The target is a TetR family transcriptional regulator from Bacillales.

Target sequence: MYIVRDNFPVQSFASSMSSASKGAPSFHNKFIAFLIEEFKDEMDKVKNKGLSEDVIVKFAANAYVGVLVSWLKEGMPSSPDIMAKELGILLERIV

Starting nanobody, numbered sequentially along the chain: QVQLVESGGGLVQPGRSLRLSCAASGYNLSTGIAAWYRQAPGKQRELVASIFFDGFINYADSVKGRFTISRDNGKNTVYLQMNSLKPEDTAVYYCNVGVFSYWGQGTQVTVSS

Modelled complex:
């Protein structure tokens, strides 16, 4: 059982979006595509009764990035460590 | 199965250089993400450098200008070039890849007179 406990992807995303003058749509979409492939490799099929794998991984990837984008727009009200821990718990429940 | 093997650590004098390597199997670094962390005795593990699938690189402030992360996609390996080493760089250095966090065993770096 894997838990996304380390904040490296969240910290790097925040740094990239903050220092590059963009939440550029191309980086955003590339990150979603990357997450879809990562989630496919870690899919927990027992939790996903009656749902297609494709829908589940797309749901999780878009939600992950959507939460990060919102968090950045709000000025990072919680630390990257806290954000990474909360997203990891959500991913464990969904994927 | 993801496996990471770090190498290149050692004992060096201040001002010297080391190059750490992290060879990955079961994870494709050309389309993936990787980072180096370090942990000194009695301290929390900290992010040192990271590299994303599109080439975005980030560094901790304490290592900017001295350390360089890179990758060789042909060898599926990520590197940390560590120049101008200081005693405060003494730590176990860990490679980490992927969103689900796969860790190597770590390699010791000791900077001492």
């Amino acid at each position: 059982m894997y838990i996304v406990r380390d904040n490296f992807p969240v910290q790097s995303f925040a740094s990239s979006m903050s220092s590059a003058s963009k939440g550029a749509p191309s980086f955003h979409n590339k990150f979603i595509a990357f997450l879809i492939e990562e989630f496919k490799d870690e899919m927990d099929k027992v939790k996903n009764k009656g749902l297609s794998e494709d829908v589940i991984v797309k749901f999780a990837a878009n939600a992950y990035v959507g939460v990060l984008v919102s968090w950045l727009k709000e000025g990072m009200p919680s630390s990257p460590d806290i954000m990474a821990k909360e997203l990891g718990i959500l991913l464990e429940r969904i994927v | 199965q993801v496996q990471l093997v770090e190498s290149g650590g050692g004992l060096v004098q201040p001002g010297r250089s080391l190059r750490l390597s992290c060879a990955a199997s079961g994870y494709n670094l050309s389309t993936g993400i990787a980072a180096w962390y370090r942990q000194a005795p009695g301290k929390q593990r900290e992010l040192v450098a990271s590299i994303f699938f599109d080439g975005f690189i980030n560094y901790a402030d304490s290592v900017k200008g001295r350390f360089t992360i890179s990758r060789d996609n042909g060898k599926n390996t990520v590197y940390l070039q560590m120049n101008s080493l200081k005693p405060e760089d003494t730590a176990v250095y860990y490679c980490n890849v992927g969103v689900f966090s796969y860790w190597g065993q770590g390699t010791q770096v000791t900077v001492s007179s």

All structures and binding effects described here are computed predictions, not measurements.

## Mutant 1: F53Y

F53Y, in CDR2, is predicted to leave the stability of the complex essentially unchanged. Phe53 lies against target Lys30, Phe31 and Phe34. Tyrosine keeps the contacts with the phenylalanines, suggesting that this aromatic patch tolerates an added hydroxyl. The starting nanobody remains the parent sequence.

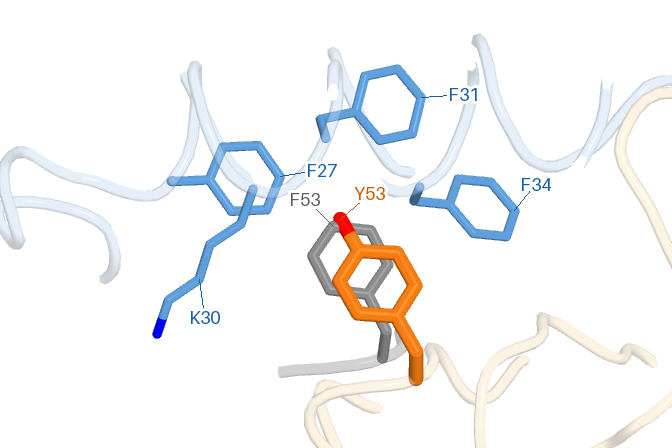
F53Y near target Phe27, Lys30, Phe31 and Phe34, with the old side chain gray, the new one orange and target residues blue. Throughout, dashed lines are the polar contacts of just the one model drawn; the discussion ignores those that don't recur across predictions.

## Mutant 2: F52V+N58H

The CDR2 pair F52V+N58H has little predicted effect on stability and is not kept. Phe52 reaches target Phe8, Pro9, Ser12, Phe27 and Phe31, whereas valine only grazes Ser12. Binder residue 58 stays peripheral. The contacts do not explain why losing the ring costs so little.

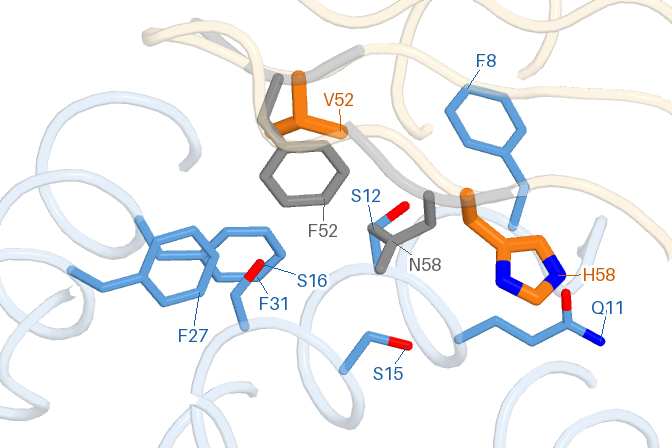
F52V+N58H near target Phe8, Ser12, Ser15, Phe27 and Phe31.

## Mutant 3: F53S+F100L

F53S+F100L is predicted to destabilize the complex severely. In the parent sequence, Phe53 covers the aromatic patch, and Phe100 in CDR3 meets target Val4, Phe39 and Glu42. The mutant cannot be placed reliably, so lost hydrophobic burial is only a plausible cause.

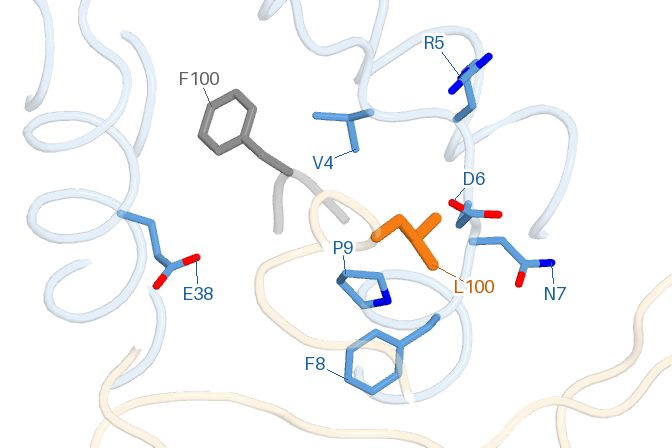
F100L, overlaid on the parent's pose, near target Val4, Arg5, Phe8 and Glu38.

## Mutant 4: F53R+F100V

Strong destabilization is also predicted for F53R+F100V, which has no dependable binding geometry. The same rings are removed, and charged arginine may suit the aromatic patch poorly, but the two effects cannot be separated.

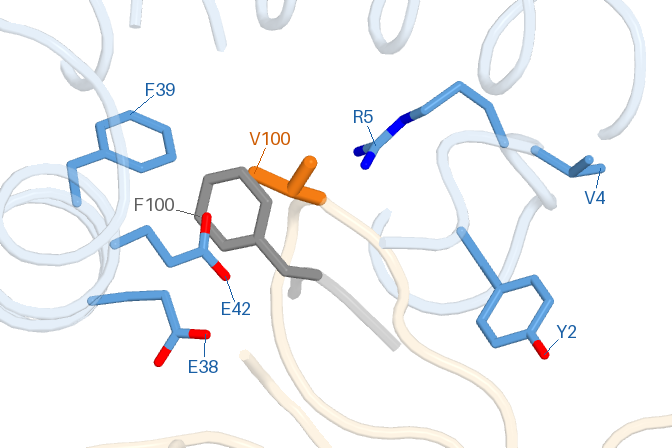
F100V near target Val4, Glu38, Phe39 and Glu42.

## Mutant 5: A34I+F100Y

A34I+F100Y is predicted to destabilize the complex. In CDR1, Ala34 brushes target Phe8, while isoleucine finds no lasting partner. Binder Tyr100 keeps target Phe39 and Glu42 and trades Val4 for Leu91. Hydrogen bonds from binder Val99 to target Glu38 and binder Trp103 to target Asp6 disappear, which may account for the cost.

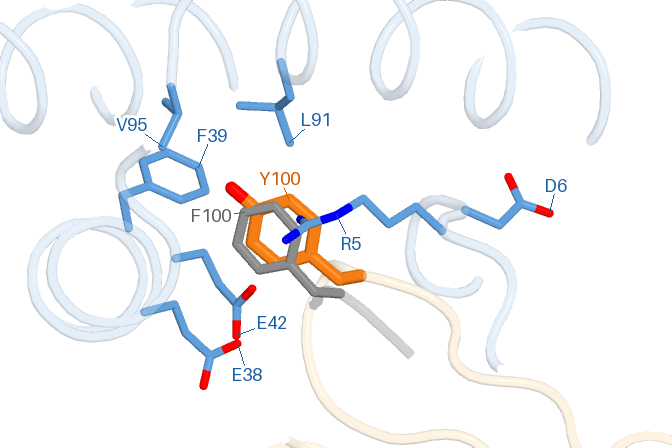
F100Y near target Phe39, Glu42 and Leu91.

## Mutant 6: F52L

F52L is predicted to stabilize the complex. Leucine keeps target Phe8 and Ser12, gives up Pro9, Phe27 and Phe31, and gains Phe13. Elsewhere, binder Phe100 picks up target Arg5 and Leu91. Leucine may fit this hydrophobic site more comfortably than a rigid ring while offering reach that valine lacks. This mutant becomes the parent sequence.

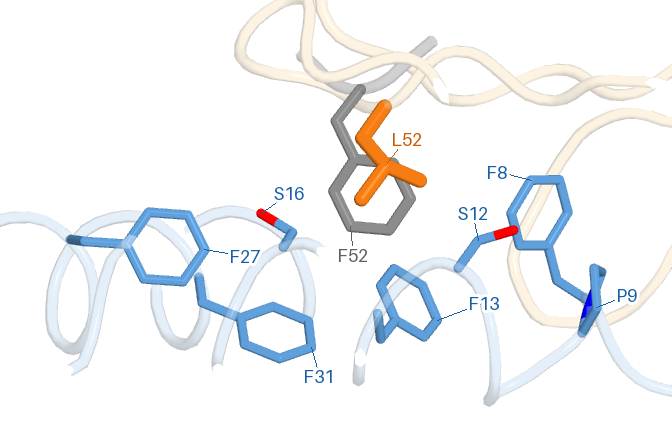
F52L near target Phe8, Ser12, Phe13 and Phe31.

## Mutant 7: S50E+G98R

With S50E+G98R, the complex is predicted to be greatly destabilized. Ser50 in CDR2 normally touches target Phe8 and hydrogen-bonds to Ser12, while Gly98 in CDR3 hardly engages the target. The mutant's placement is uncertain, but burying glutamate beside target Phe8 could be costly.

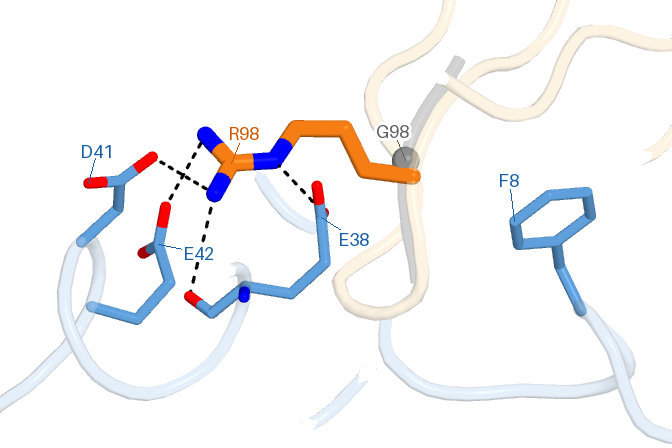
G98R near target Phe8, Glu38, Asp41 and Glu42.

## Mutant 8: Y27R+F100Y

Y27R+F100Y is predicted to destabilize the complex sharply. Tyr27 in CDR1 rests against target Glu38 and hydrogen-bonds to it; arginine merely skims Asp41 and Glu42. Binder residue 100 leaves target Arg5, Phe39 and Leu91 for Met1, Ile3 and Glu38. A new salt bridge from binder Asp54 to target Lys22 apparently cannot compensate.

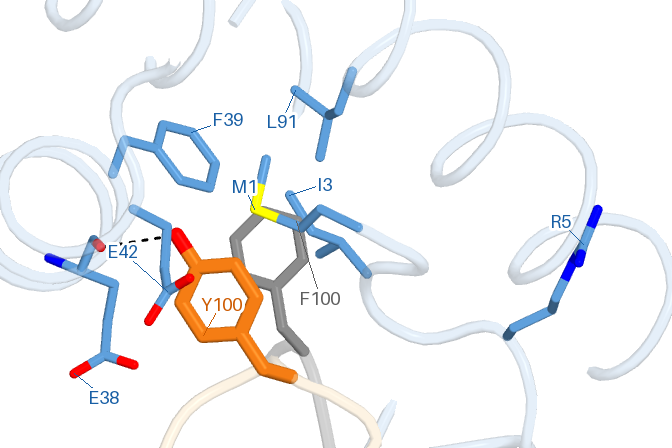
F100Y near target Met1, Ile3, Glu38, Phe39 and Glu42.

## Mutant 9: S101G

S101G, in CDR3, is predicted to be roughly neutral and is not carried forward. Serine contacts target Asp6 and Asn7 and hydrogen-bonds to the backbone of Asn7 and Phe8. Glycine only skirts this loop, but binder Tyr102 gains a hydrogen bond to target Arg5, perhaps offsetting the loss.

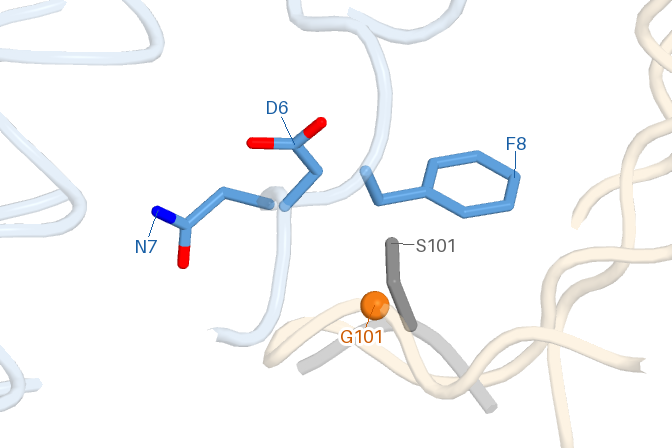
S101G near target Asp6, Asn7 and Phe8.

## Mutant 10: F56N+V99G

A large destabilization is predicted for F56N+V99G. Phe56 in CDR2 lies along target Ser15, Ser16 and Ser19, a helical surface that asparagine scarcely reaches. In CDR3, glycine keeps Val99's backbone hydrogen bond to target Glu38 but loses the one to Phe8, along with packing against Phe34, Leu35 and Glu38. The binder shifts, suggesting that one or both original side chains help seat it.

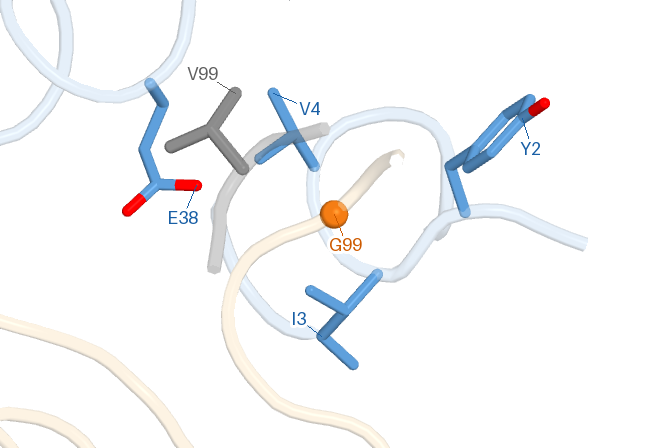
V99G, with the old binder overlaid on the new pose, near target Tyr2, Ile3, Val4 and Glu38.

## Mutant 11: Y27F+D54S

Y27F+D54S is predicted to destabilize the complex. Without its hydroxyl, binder residue 27 loses the hydrogen bond to target Glu38 and meets Phe34 instead. In CDR2, Ser54 settles against target Phe27, which aspartate only grazes. The bond from binder Ser50 to target Ser12 also goes, so lost polar contacts may contribute.

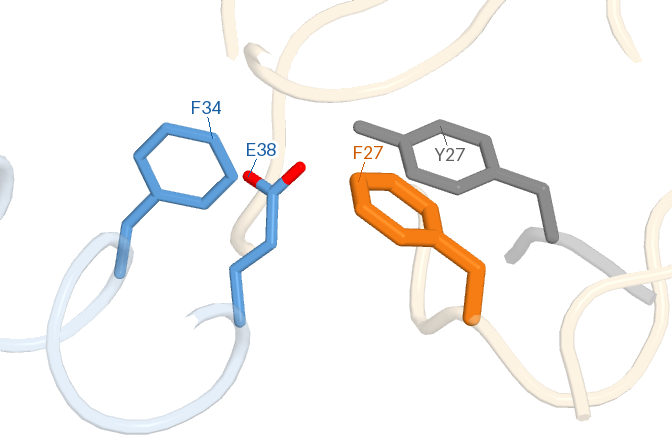
Y27F near target Phe34 and Glu38.

## Mutant 12: G98D

G98D alone is predicted to destabilize the complex severely. Glycine makes only glancing contact with target Phe8 and Glu38, and the mutant yields no trustworthy arrangement. Repulsion from target Glu38 and Glu42 is a reasonable inference.

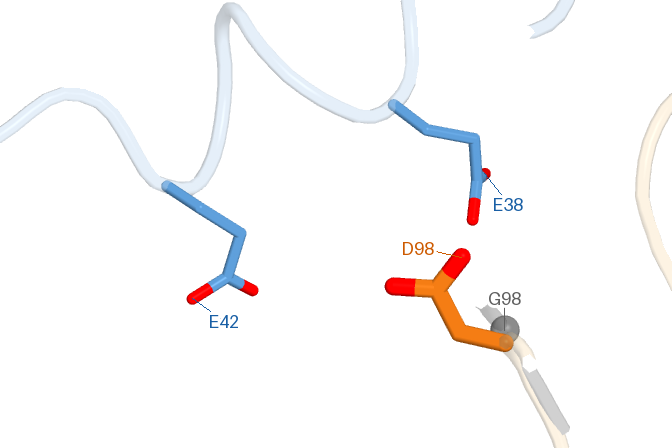
G98D, overlaid on the parent's pose, near target Glu38 and Glu42.

## Mutant 13: Y27V+G98R

For Y27V+G98R, the prediction is a strongly destabilized complex. No reliable structure emerges, though valine cannot reproduce Tyr27's hydrogen bond to target Glu38. G98R again comes with another mutation, leaving its own effect unresolved.

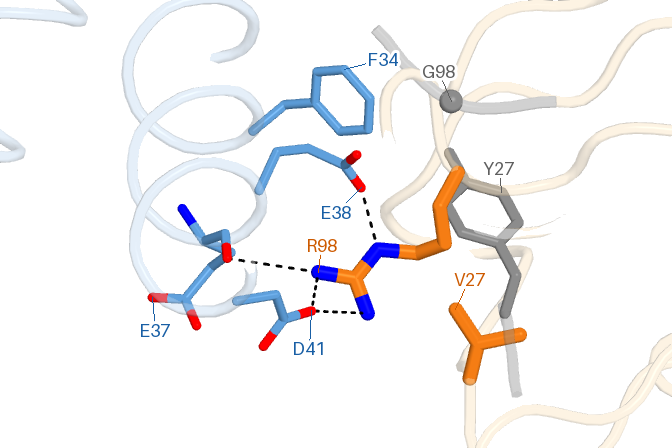
Y27V+G98R near target Phe34, Glu37, Glu38 and Asp41.

## Mutant 14: Y27V+I33V

The CDR1 pair Y27V+I33V is predicted to destabilize the complex greatly. Besides removing the tyrosine, it shortens Ile33, which nestles among target Phe8, Phe13 and Phe34. Either loss could matter, and the new contacts cannot be assigned with confidence.

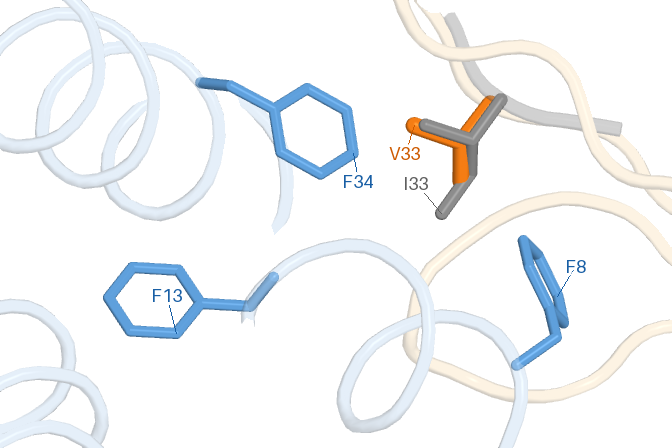
I33V near target Phe8, Phe13 and Phe34.

## Mutant 15: F53L+F100Y

Together, F53L+F100Y are predicted to destabilize the complex. Binder Leu53 keeps target Lys30, Phe31 and Phe34 but loses Phe27, while binder Tyr100 exchanges target Arg5 and Leu91 for Tyr2. Binder Asp54 gains a salt bridge to target Lys30. Every mutant carrying F100Y has fared poorly, which casts suspicion on the hydroxyl without isolating it.

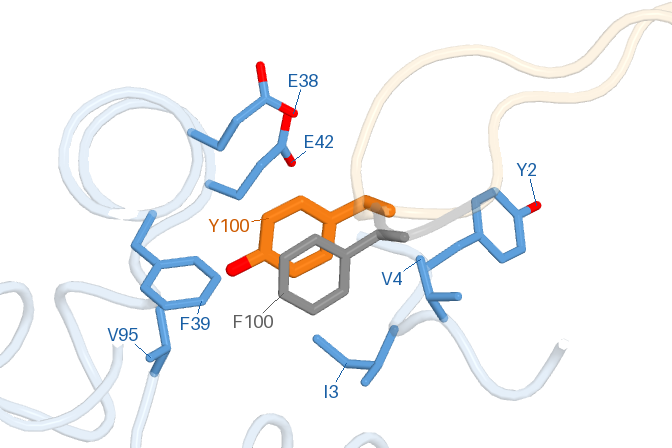
F100Y near target Tyr2, Phe39 and Glu42.

## Mutant 16: N96L+S101G

N96L+S101G is predicted to stabilize the complex. In CDR3, Asn96 scarcely meets target Phe8, whereas leucine presses against it; Gly101 again gives up serine's hydrogen bonds. In the framework, Arg45 gains a salt bridge to target Asp6, and Trp103 bonds to that residue's backbone.

Since S101G alone is neutral in the same parent sequence, N96L probably drives the gain by burying target Phe8, although glycine may assist. Both mutations join the parent sequence.

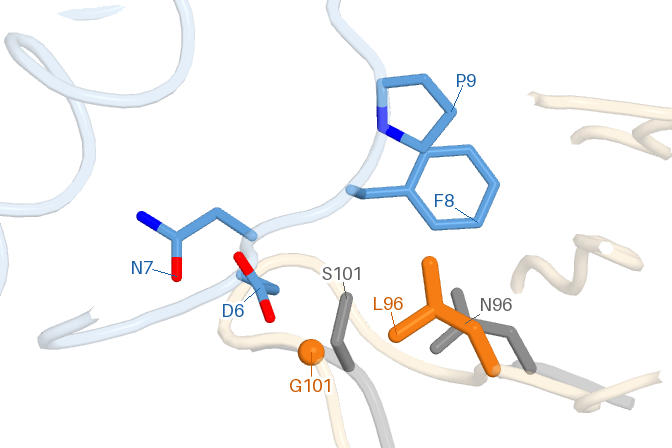
N96L+S101G near target Asp6, Asn7, Phe8 and Pro9.

## Mutant 17: F53W+G98K

Adding F53W+G98K is predicted to stabilize the complex, and both mutations are kept. The larger tryptophan retains target Phe27, Phe31 and Phe34 and trades Lys30 for Phe13. Lysine forms a salt bridge to target Glu42, which glycine cannot offer. Binder Arg45 loses its salt bridge, and binder Val99 exchanges target Phe34 for Phe39. Broader aromatic burial and charge pairing may both help, but neither is tested alone.

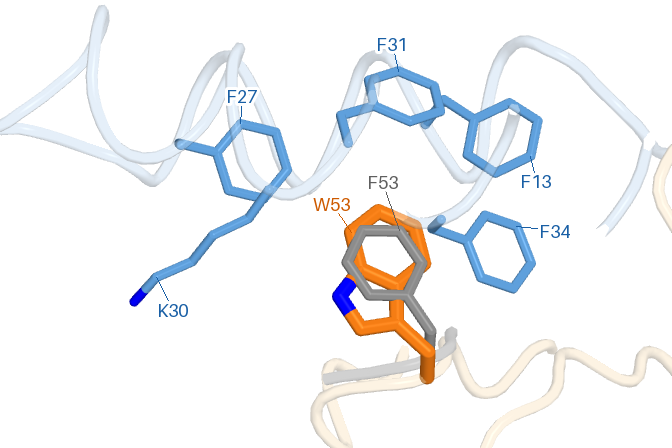
F53W near target Phe13, Phe27, Lys30, Phe31 and Phe34.

## What this target wants

The best design carries F52L+F53W+N96L+G98K+S101G and is predicted to form a far more stable complex than the starting nanobody.

Final sequence: QVQLVESGGGLVQPGRSLRLSCAASGYNLSTGIAAWYRQAPGKQRELVASILWDGFINYADSVKGRFTISRDNGKNTVYLQMNSLKPEDTAVYYCLVKVFGYWGQGTQVTVSS

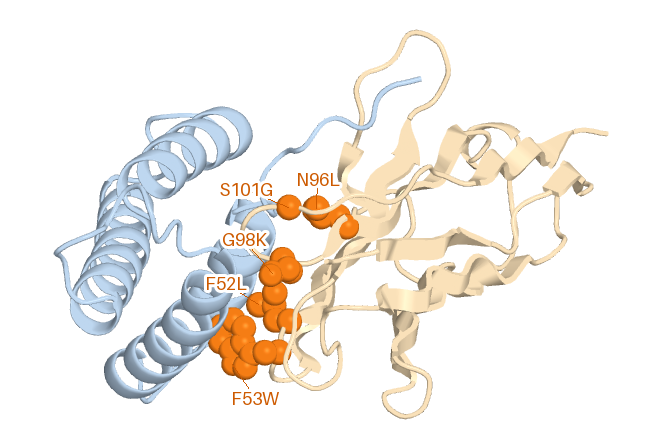
The whole final complex, with the target pale blue, the binder pale orange and side chains that differ from the start as orange spheres.

The predictions favor hydrophobic cover for the target's phenylalanines. Binder Ile33, Ala35, Leu52 and Leu96 surround target Phe8, while a large aromatic at binder position 53 spans target Phe13, Phe27, Phe31 and Phe34. Binder Val99 and Phe100 cover target Phe39, and binder Phe56 lies along the serine-rich helix.

Around this core, they favor hydrogen-bond donors and a well-placed positive charge: binder Tyr27 for target Glu38, Lys98 and Tyr102 for target Glu42, Ser50 for target Ser12, and Trp103 for the backbone of target Asp6. Binder position 101 can do without a side chain.

The clearest thing to avoid is aspartate at binder position 98, and arginine there cannot be assumed to substitute for lysine. On the weaker evidence of paired mutations, the predictions also disfavor replacing binder Tyr27 or Phe100, removing the ring at 53, putting an acid at 50, or shrinking residues 33, 56 and 99.